Interviewer: The target is hydrogenase maturation factor HypA.

Target sequence: MHELSIAVNIVSELDQIVRKENAVKVVSFTLKIGTLSGIVPEALDFALESAVKETLCEGSTWKIEKEEAMGKCSVCFHEFPMEEIYSPCPVCGAFNPEIIAGQGLKIVSVEIEE

Starting minibinder: SAKREFLRMLLRLAQLFAQGKIDRDSALENAEVIKKRFAPMKDPEAERLIEEAFRIIEYEPQKVNAFIEKLKRKLQ

Computed backbone of the complex, before any changes:
Amino acid sequence: MHELSIAVNIVSELDQIVRKENAVKVVSFTLKIGTLSGIVPEALDFALESAVKETLCEGSTWKIEKEEAMGKCSVCFHEFPMEEIYSPCPVCGAFNPEIIAGQGLKIVSVEIEE
Amino acid sequence: SAKREFLRMLLRLAQLFAQGKIDRDSALENAEVIKKRFAPMKDPEAERLIEEAFRIIEYEPQKVNAFIEKLKRKLQ
């Protein structure tokens, strides 16, 4: 998924929040992205500059924060930080962890102008 | 100014492409967005620069660093 498509979806969601709240526009928002999401923060930041134009997010500011990925071993159930999708368990060496955090993108706060 | 904003966005795109932070297809999509957004300026230099960006991204990526330096000089 290209960061431009992701940015368009974020803006669409924010526009819906503005409409639901009967607000005028988005002033600012904060995103949190998982380190295993495959999203490149600088590319998303650039895509957002384009995606906000001619929307209720035009003129807004934003912050992109990272969320560390966490895995849970499927063999011994040890939980550990993950830097790669196929990381071995540091305790037992098994290669099949369940990813329990850090794969997605969230809008964690939105400031609107009513 | 609109022309200065065009130059800034095109420079950012070229840098992200040169750094491998966006792939060729994504860079072309973003270049098209920039072209459409700034088409109302009807600025011949901007039109030449965006077409040069398309050629570099599509066919001549080895020229991207020289293109970046050209854009930096225009923003000084």
């Amino acid at each position: 998924m290209h960061e431009l498509s992701i940015a368009v979806n974020i803006v669409s969601e924010l526009d819906q929040i503005v409409r639901k709240e009967n607000a005028v526009k988005v002033v600012s928002f904060t995103l949190k992205i998982g380190t295993l999401s495959g999203i490149v923060p600088e590319a998303l930041d650039f895509a957002l500059e384009s995606a906000v134009k001619e929307t209720l997010c035009e003129g807004s500011t934003w912050k992109i924060e990272k969320e560390e990925a966490m895995g849970k071993c499927s063999v011994c159930f040890h939980e550990f930080p993950m830097e790669e999708i196929y990381s071995p368990c540091p305790v037992c060496g098994a290669f099949n962890p369940e990813i329990i955090a850090g794969q997605g993108l969230k809008i964690v706060s939105v400031e609107i102008e009513e | 100014s609109a022309k200065r904003e065009f130059l800034r966005m095109l420079l950012r795109l070229a840098q992200l492409f040169a750094q491998g932070k966006i792939d060729r297809d994504s860079a072309l999509e973003n270049a098209e967005v920039i072209k459409k957004r700034f088409a109302p300026m009807k600025d011949p230099e901007a039109e030449r620069l965006i077409e040069e960006a398309f050629r570099i991204i599509e066919y001549e990526p080895q020229k991207v660093n020289a293109f970046i330096e050209k854009l930096k000089r225009k923003l000084q």

Designer: All structures and binding outcomes here are computed predictions, not measurements.

Interviewer: Does leucine in place of the binder's Asn30 give HypA a stronger partner than the starting design?

Designer: No, a weaker one is predicted. The mutation replaces a polar amide in helix 2 with a hydrophobic side chain. Neither version is placed reliably on HypA, so contacts cannot explain the loss. The starting design remains the parent, the best design so far.

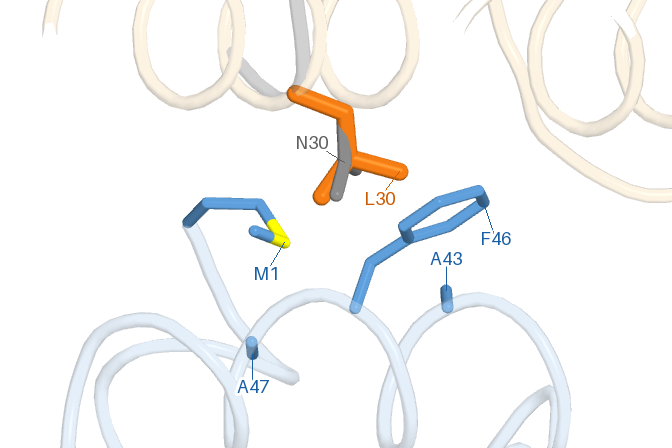
Leucine (orange) in place of Asn30 (gray), with the parent overlaid on the mutant and target Met1, Ala43, Phe46 and Ala47 in blue. Only one of the repeated predictions is pictured each time, with dashes for its possible hydrogen bonds; some don't hold up in repeat predictions, and the text doesn't count them.

Interviewer: Does the mutant with arginine in place of Gln19 bind better or worse than the parent?

Designer: Worse; predicted binding drops. This adds a positive charge to helix 1, but the binder's position on the target is uncertain with either residue.

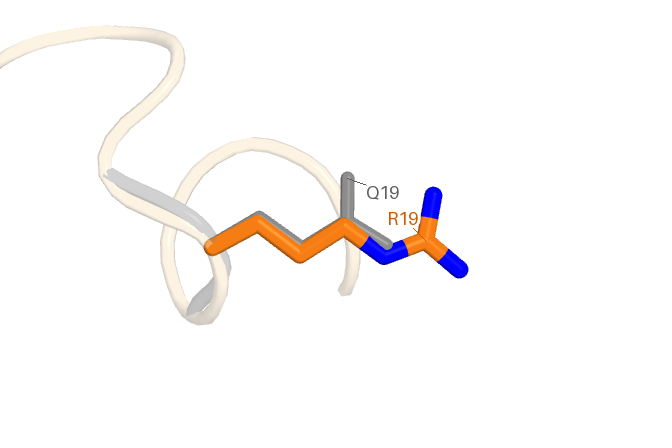
Arginine in place of Gln19, parent overlaid, with no target residue near enough to draw.

Interviewer: What happens when the binder carries glutamate in place of Lys21?

Designer: Binding is expected to deteriorate. The charge reverses in the loop between helices 1 and 2. Neither design docks convincingly, so I cannot point to a lost contact.

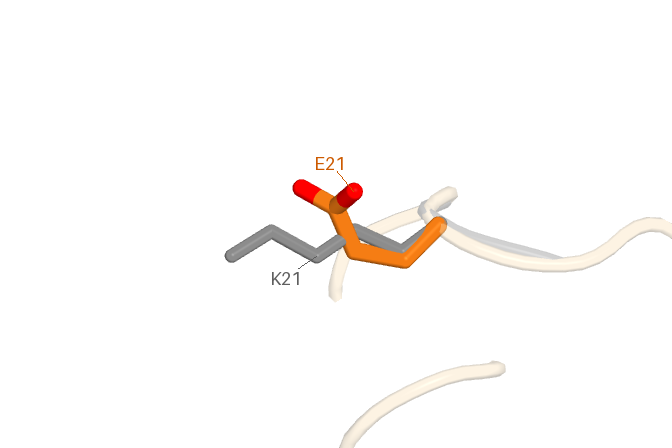
Glutamate in place of Lys21, parent overlaid, with no target residue within drawing range.

Interviewer: Does valine in place of Asp25 reduce the binder's affinity?

Designer: Yes, it reduces the predicted affinity. Aspartate often suits the start of a helix, here helix 2, and valine favors helices poorly. That is only a possible reason, since both binding arrangements are unresolved.

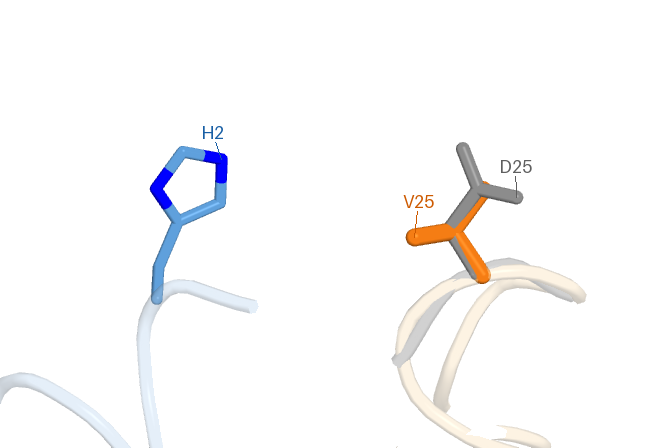
Valine in place of Asp25, with target His2.

Interviewer: Is phenylalanine in place of the binder's Leu16 harmful or helpful to the complex?

Designer: Harmful, by the prediction. This helix 1 position stays hydrophobic but gains a bulky ring. There are no dependable contacts to compare, before or after.

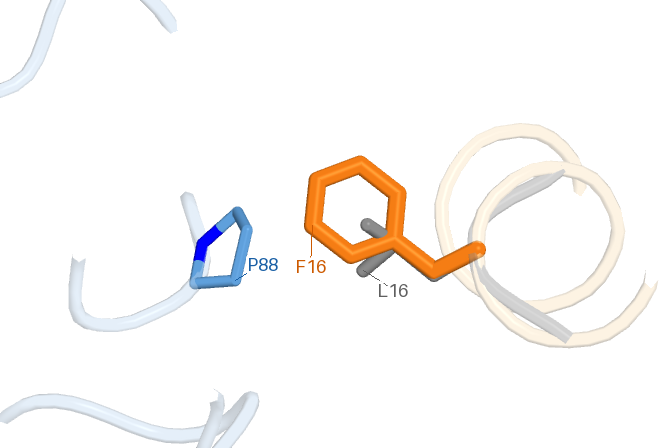
Phenylalanine in place of Leu16, parent overlaid, with target Pro88.

Interviewer: Does lysine in place of Val33 make the binder a stronger partner?

Designer: No, it is modelled as a weaker one. A small hydrophobic residue in helix 2 becomes long and charged. That might disturb the binder's own packing, but neither version has a clear interface to inspect.

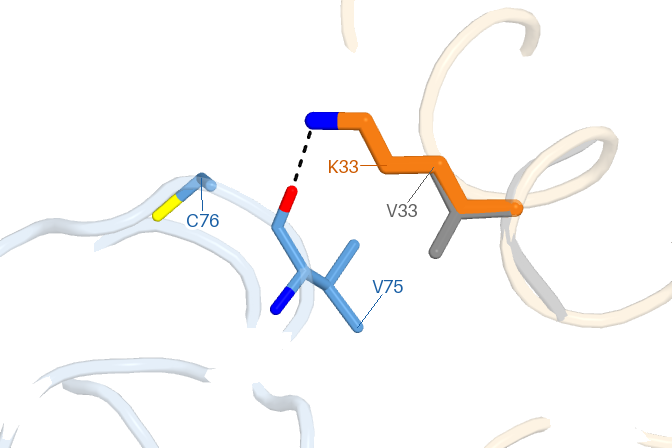
Lysine in place of Val33, parent overlaid, with target Val75 and Cys76.

Interviewer: I'm deciding whether to order the mutant with methionine in place of Arg37. Does it bind better or worse?

Designer: Worse; computed binding drops. Helix 2 keeps a long side chain and loses a positive charge. Both placements are doubtful, leaving the cause open.

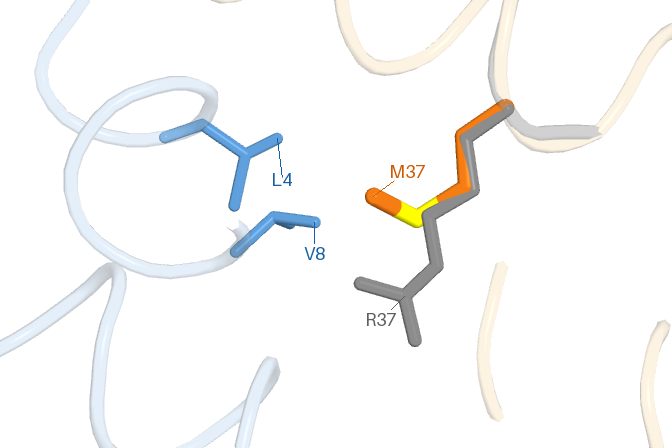
Methionine in place of Arg37, parent overlaid, with target Leu4 and Val8.

Interviewer: What happens to binding with histidine in place of the binder's Ser26?

Designer: It is predicted to deteriorate. A small hydroxyl side chain in helix 2 gives way to an imidazole ring, and the binder still lacks a well-defined site on HypA.

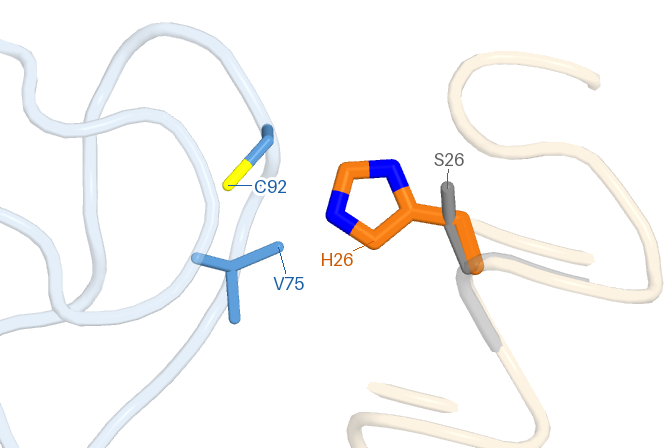
Histidine in place of Ser26, parent overlaid, with target Val75 and Cys92.

Interviewer: Does threonine in place of Asp23 reduce the binder's affinity?

Designer: Yes, the modelled affinity falls. The loop before helix 2 loses a negative charge and gains a branched side chain. Neither complex is certain enough to show why that matters.

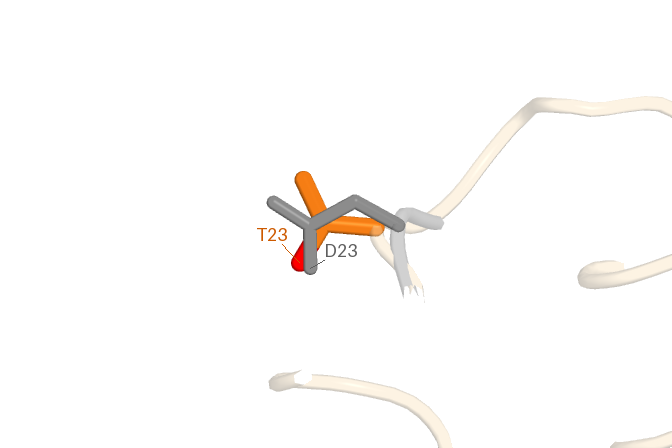
Threonine in place of Asp23, parent overlaid, with no target residue close enough to show.

Interviewer: Is asparagine in place of the binder's Met9 harmful or helpful?

Designer: It is predicted to be harmful. A short polar amide replaces a flexible hydrophobic side chain in helix 1, and neither gives a trustworthy docking. The parent is still the starting design.

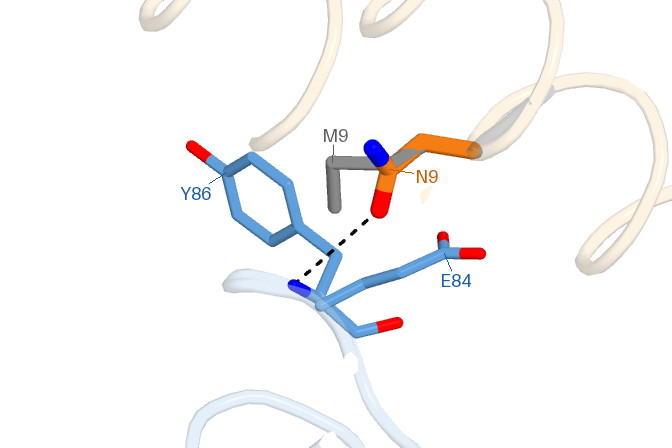
Asparagine in place of Met9, parent overlaid, with target Glu84 and Tyr86.

Interviewer: Does lysine in place of that same Met9 give HypA a stronger partner?

Designer: Yes, a far stronger one in the prediction. The binder previously had no settled position. Now its Lys9 lies against target Phe46 and forms a salt bridge with target Glu49.

Lysine offers a hydrocarbon stem for the aromatic ring and a positive tip for the carboxylate. I infer that this combination matters, because methionine has length without charge and asparagine has neither. This mutant becomes the parent.

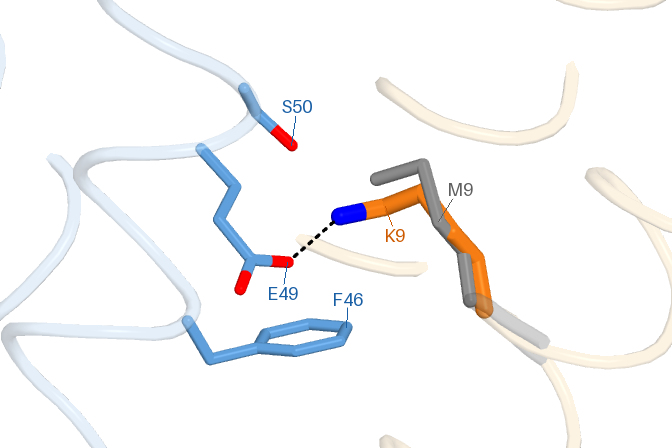
Lysine in place of Met9, with target Phe46, Glu49 and Ser50.

Interviewer: Does the mutant with glutamate in place of Asp23 bind better or worse than this parent?

Designer: Neither; predicted binding is about the same. In the binder's loop, Asp23 hydrogen-bonds to the backbone of target Met1. Glutamate, one methylene longer, holds no lasting contact with HypA.

Meanwhile, binder Ile22 comes to rest against target Ala43, and binder Ser26 gains a hydrogen bond to target Glu3. These gains may offset the loss. The parent keeps Asp23.

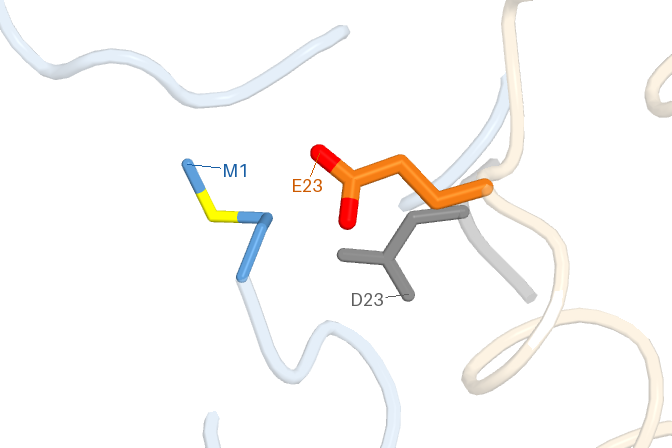
Glutamate in place of Asp23, with target Met1.

Interviewer: What happens when the binder carries methionine in place of Asn30?

Designer: Predicted binding deteriorates sharply. From helix 2, Asn30 sits against target Phe46, and with methionine the binder can no longer be placed reliably. A hydrophobic residue might seem a natural neighbor for that ring, yet leucine also fares worse in the starting design. Perhaps the position needs a compact, polar side chain. Asn30 stays.

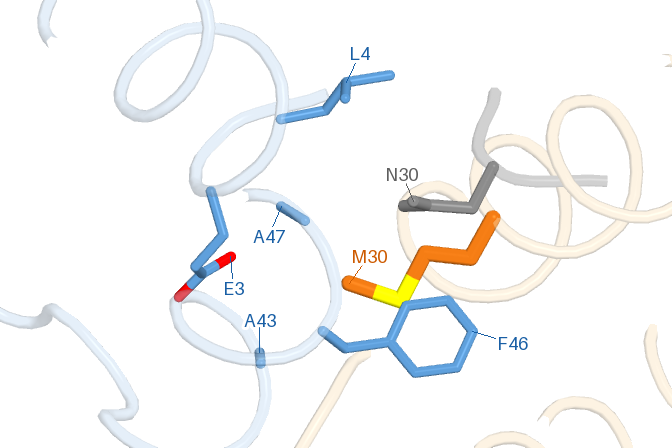
Methionine in place of Asn30, with target Glu3, Leu4, Ala43, Phe46 and Ala47.

Interviewer: Does arginine in place of Lys9 reduce the binder's affinity?

Designer: No, it raises the predicted affinity. Arginine preserves lysine's packing against target Phe46 and its salt bridge with Glu49. It adds hydrogen bonds to the target's Phe46 backbone and to Ser50.

Its broad guanidinium group can donate hydrogen bonds across a wider span than lysine's amine, which plausibly ties helix 1 more firmly to this target helix. The Arg9 mutant is the new parent.

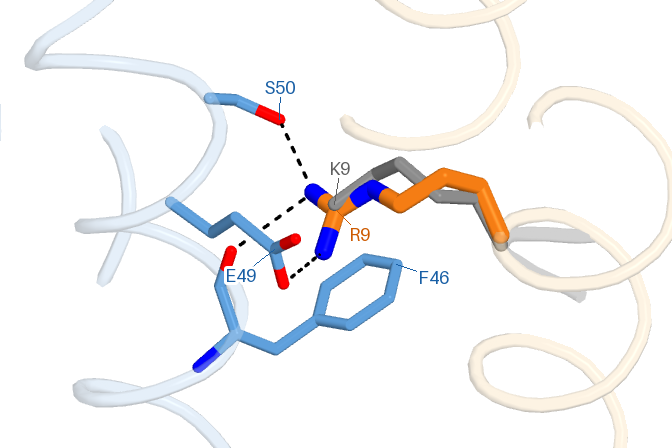
Arginine in place of Lys9, with target Phe46, Glu49 and Ser50.

Interviewer: Is leucine in place of the binder's Lys21 harmful or helpful to the complex?

Designer: Very harmful, according to the prediction. From the loop, Lys21 leans on target Val40 and Glu42 and forms a salt bridge with that glutamate. With leucine, the whole binding arrangement becomes uncertain.

Leucine can supply hydrophobic surface but cannot pair with a carboxylate, so the positive charge is probably important. That also fits the poorer result with glutamate in the starting design. The parent keeps Lys21.

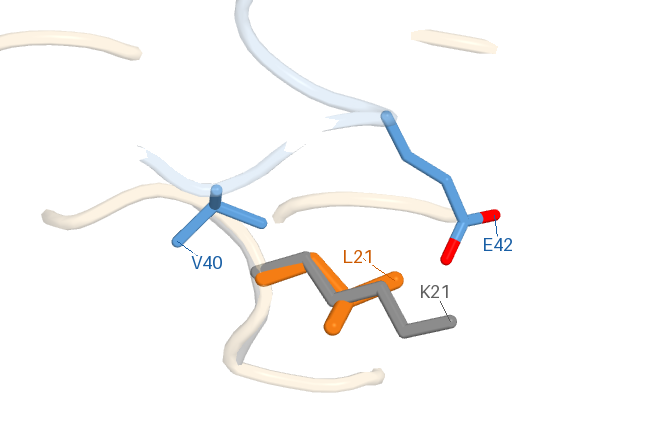
Leucine in place of Lys21, with the mutant overlaid on the parent's pose beside target Val40 and Glu42.

Interviewer: Does proline in place of Arg37 make the binder a stronger partner?

Designer: No, a weaker one is expected. Binder Arg37 touches target Lys53, bringing like charges close, whereas proline makes no consistent contact with HypA. Removing the repulsion might sound useful, but the packing goes too, and proline may distort helix 2. Methionine suits helices and still fares worse in the starting design, so distortion may not be the whole explanation. Arg37 is retained.

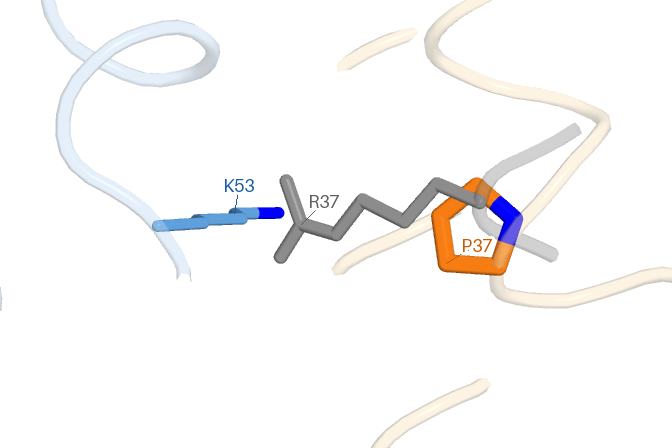
Proline in place of Arg37, with target Lys53.

Interviewer: Which design is best overall?

Designer: The one with arginine in place of the original Met9, reached by way of lysine. With that single difference, it is predicted to bind far better than the starting design, and its interface is modelled with confidence.

Final sequence: SAKREFLRRLLRLAQLFAQGKIDRDSALENAEVIKKRFAPMKDPEAERLIEEAFRIIEYEPQKVNAFIEKLKRKLQ

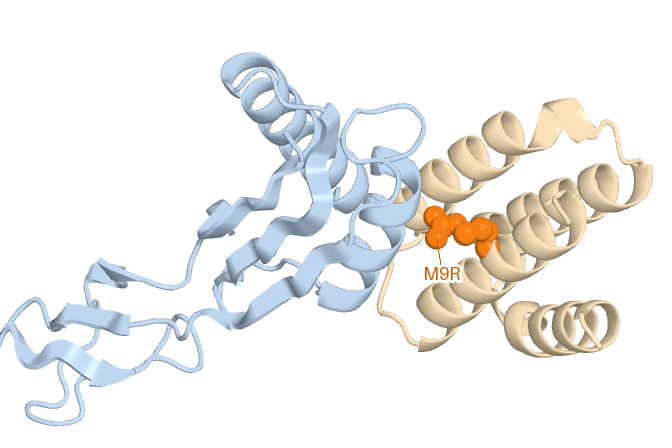
The whole final complex, with HypA pale blue, the binder pale orange and the arginine in place of Met9 as orange spheres.

Interviewer: What does this target want from a binder?

Designer: The predictions favor a binder that surrounds target Phe46 and offers positive charges to the nearby glutamates. The clearest preference is at binder position 9, for a long, positive side chain, with arginine ahead of lysine. Binder Arg12, Leu13, Leu16 and Asn30 also gather around Phe46, while Arg12 and Lys21 pair with target Glu42.

At the target's N-terminus, the partners are polar. Binder Asp23 and Ser26 hydrogen-bond to the backbone of target Met1, and binder Glu29 to target His2. Position 23 tolerates glutamate in the Lys9 parent. The roles of Arg12, Leu13 and Glu29 rest on the modelled structure alone, since no mutant tests them.

The predictions argue most strongly against leucine at binder position 21 and methionine at 30, and they also disfavor proline at 37 and asparagine at 9. Even beside the target's hydrophobic residues, they favor keeping the charged lysine at 21 and the compact, polar asparagine at 30.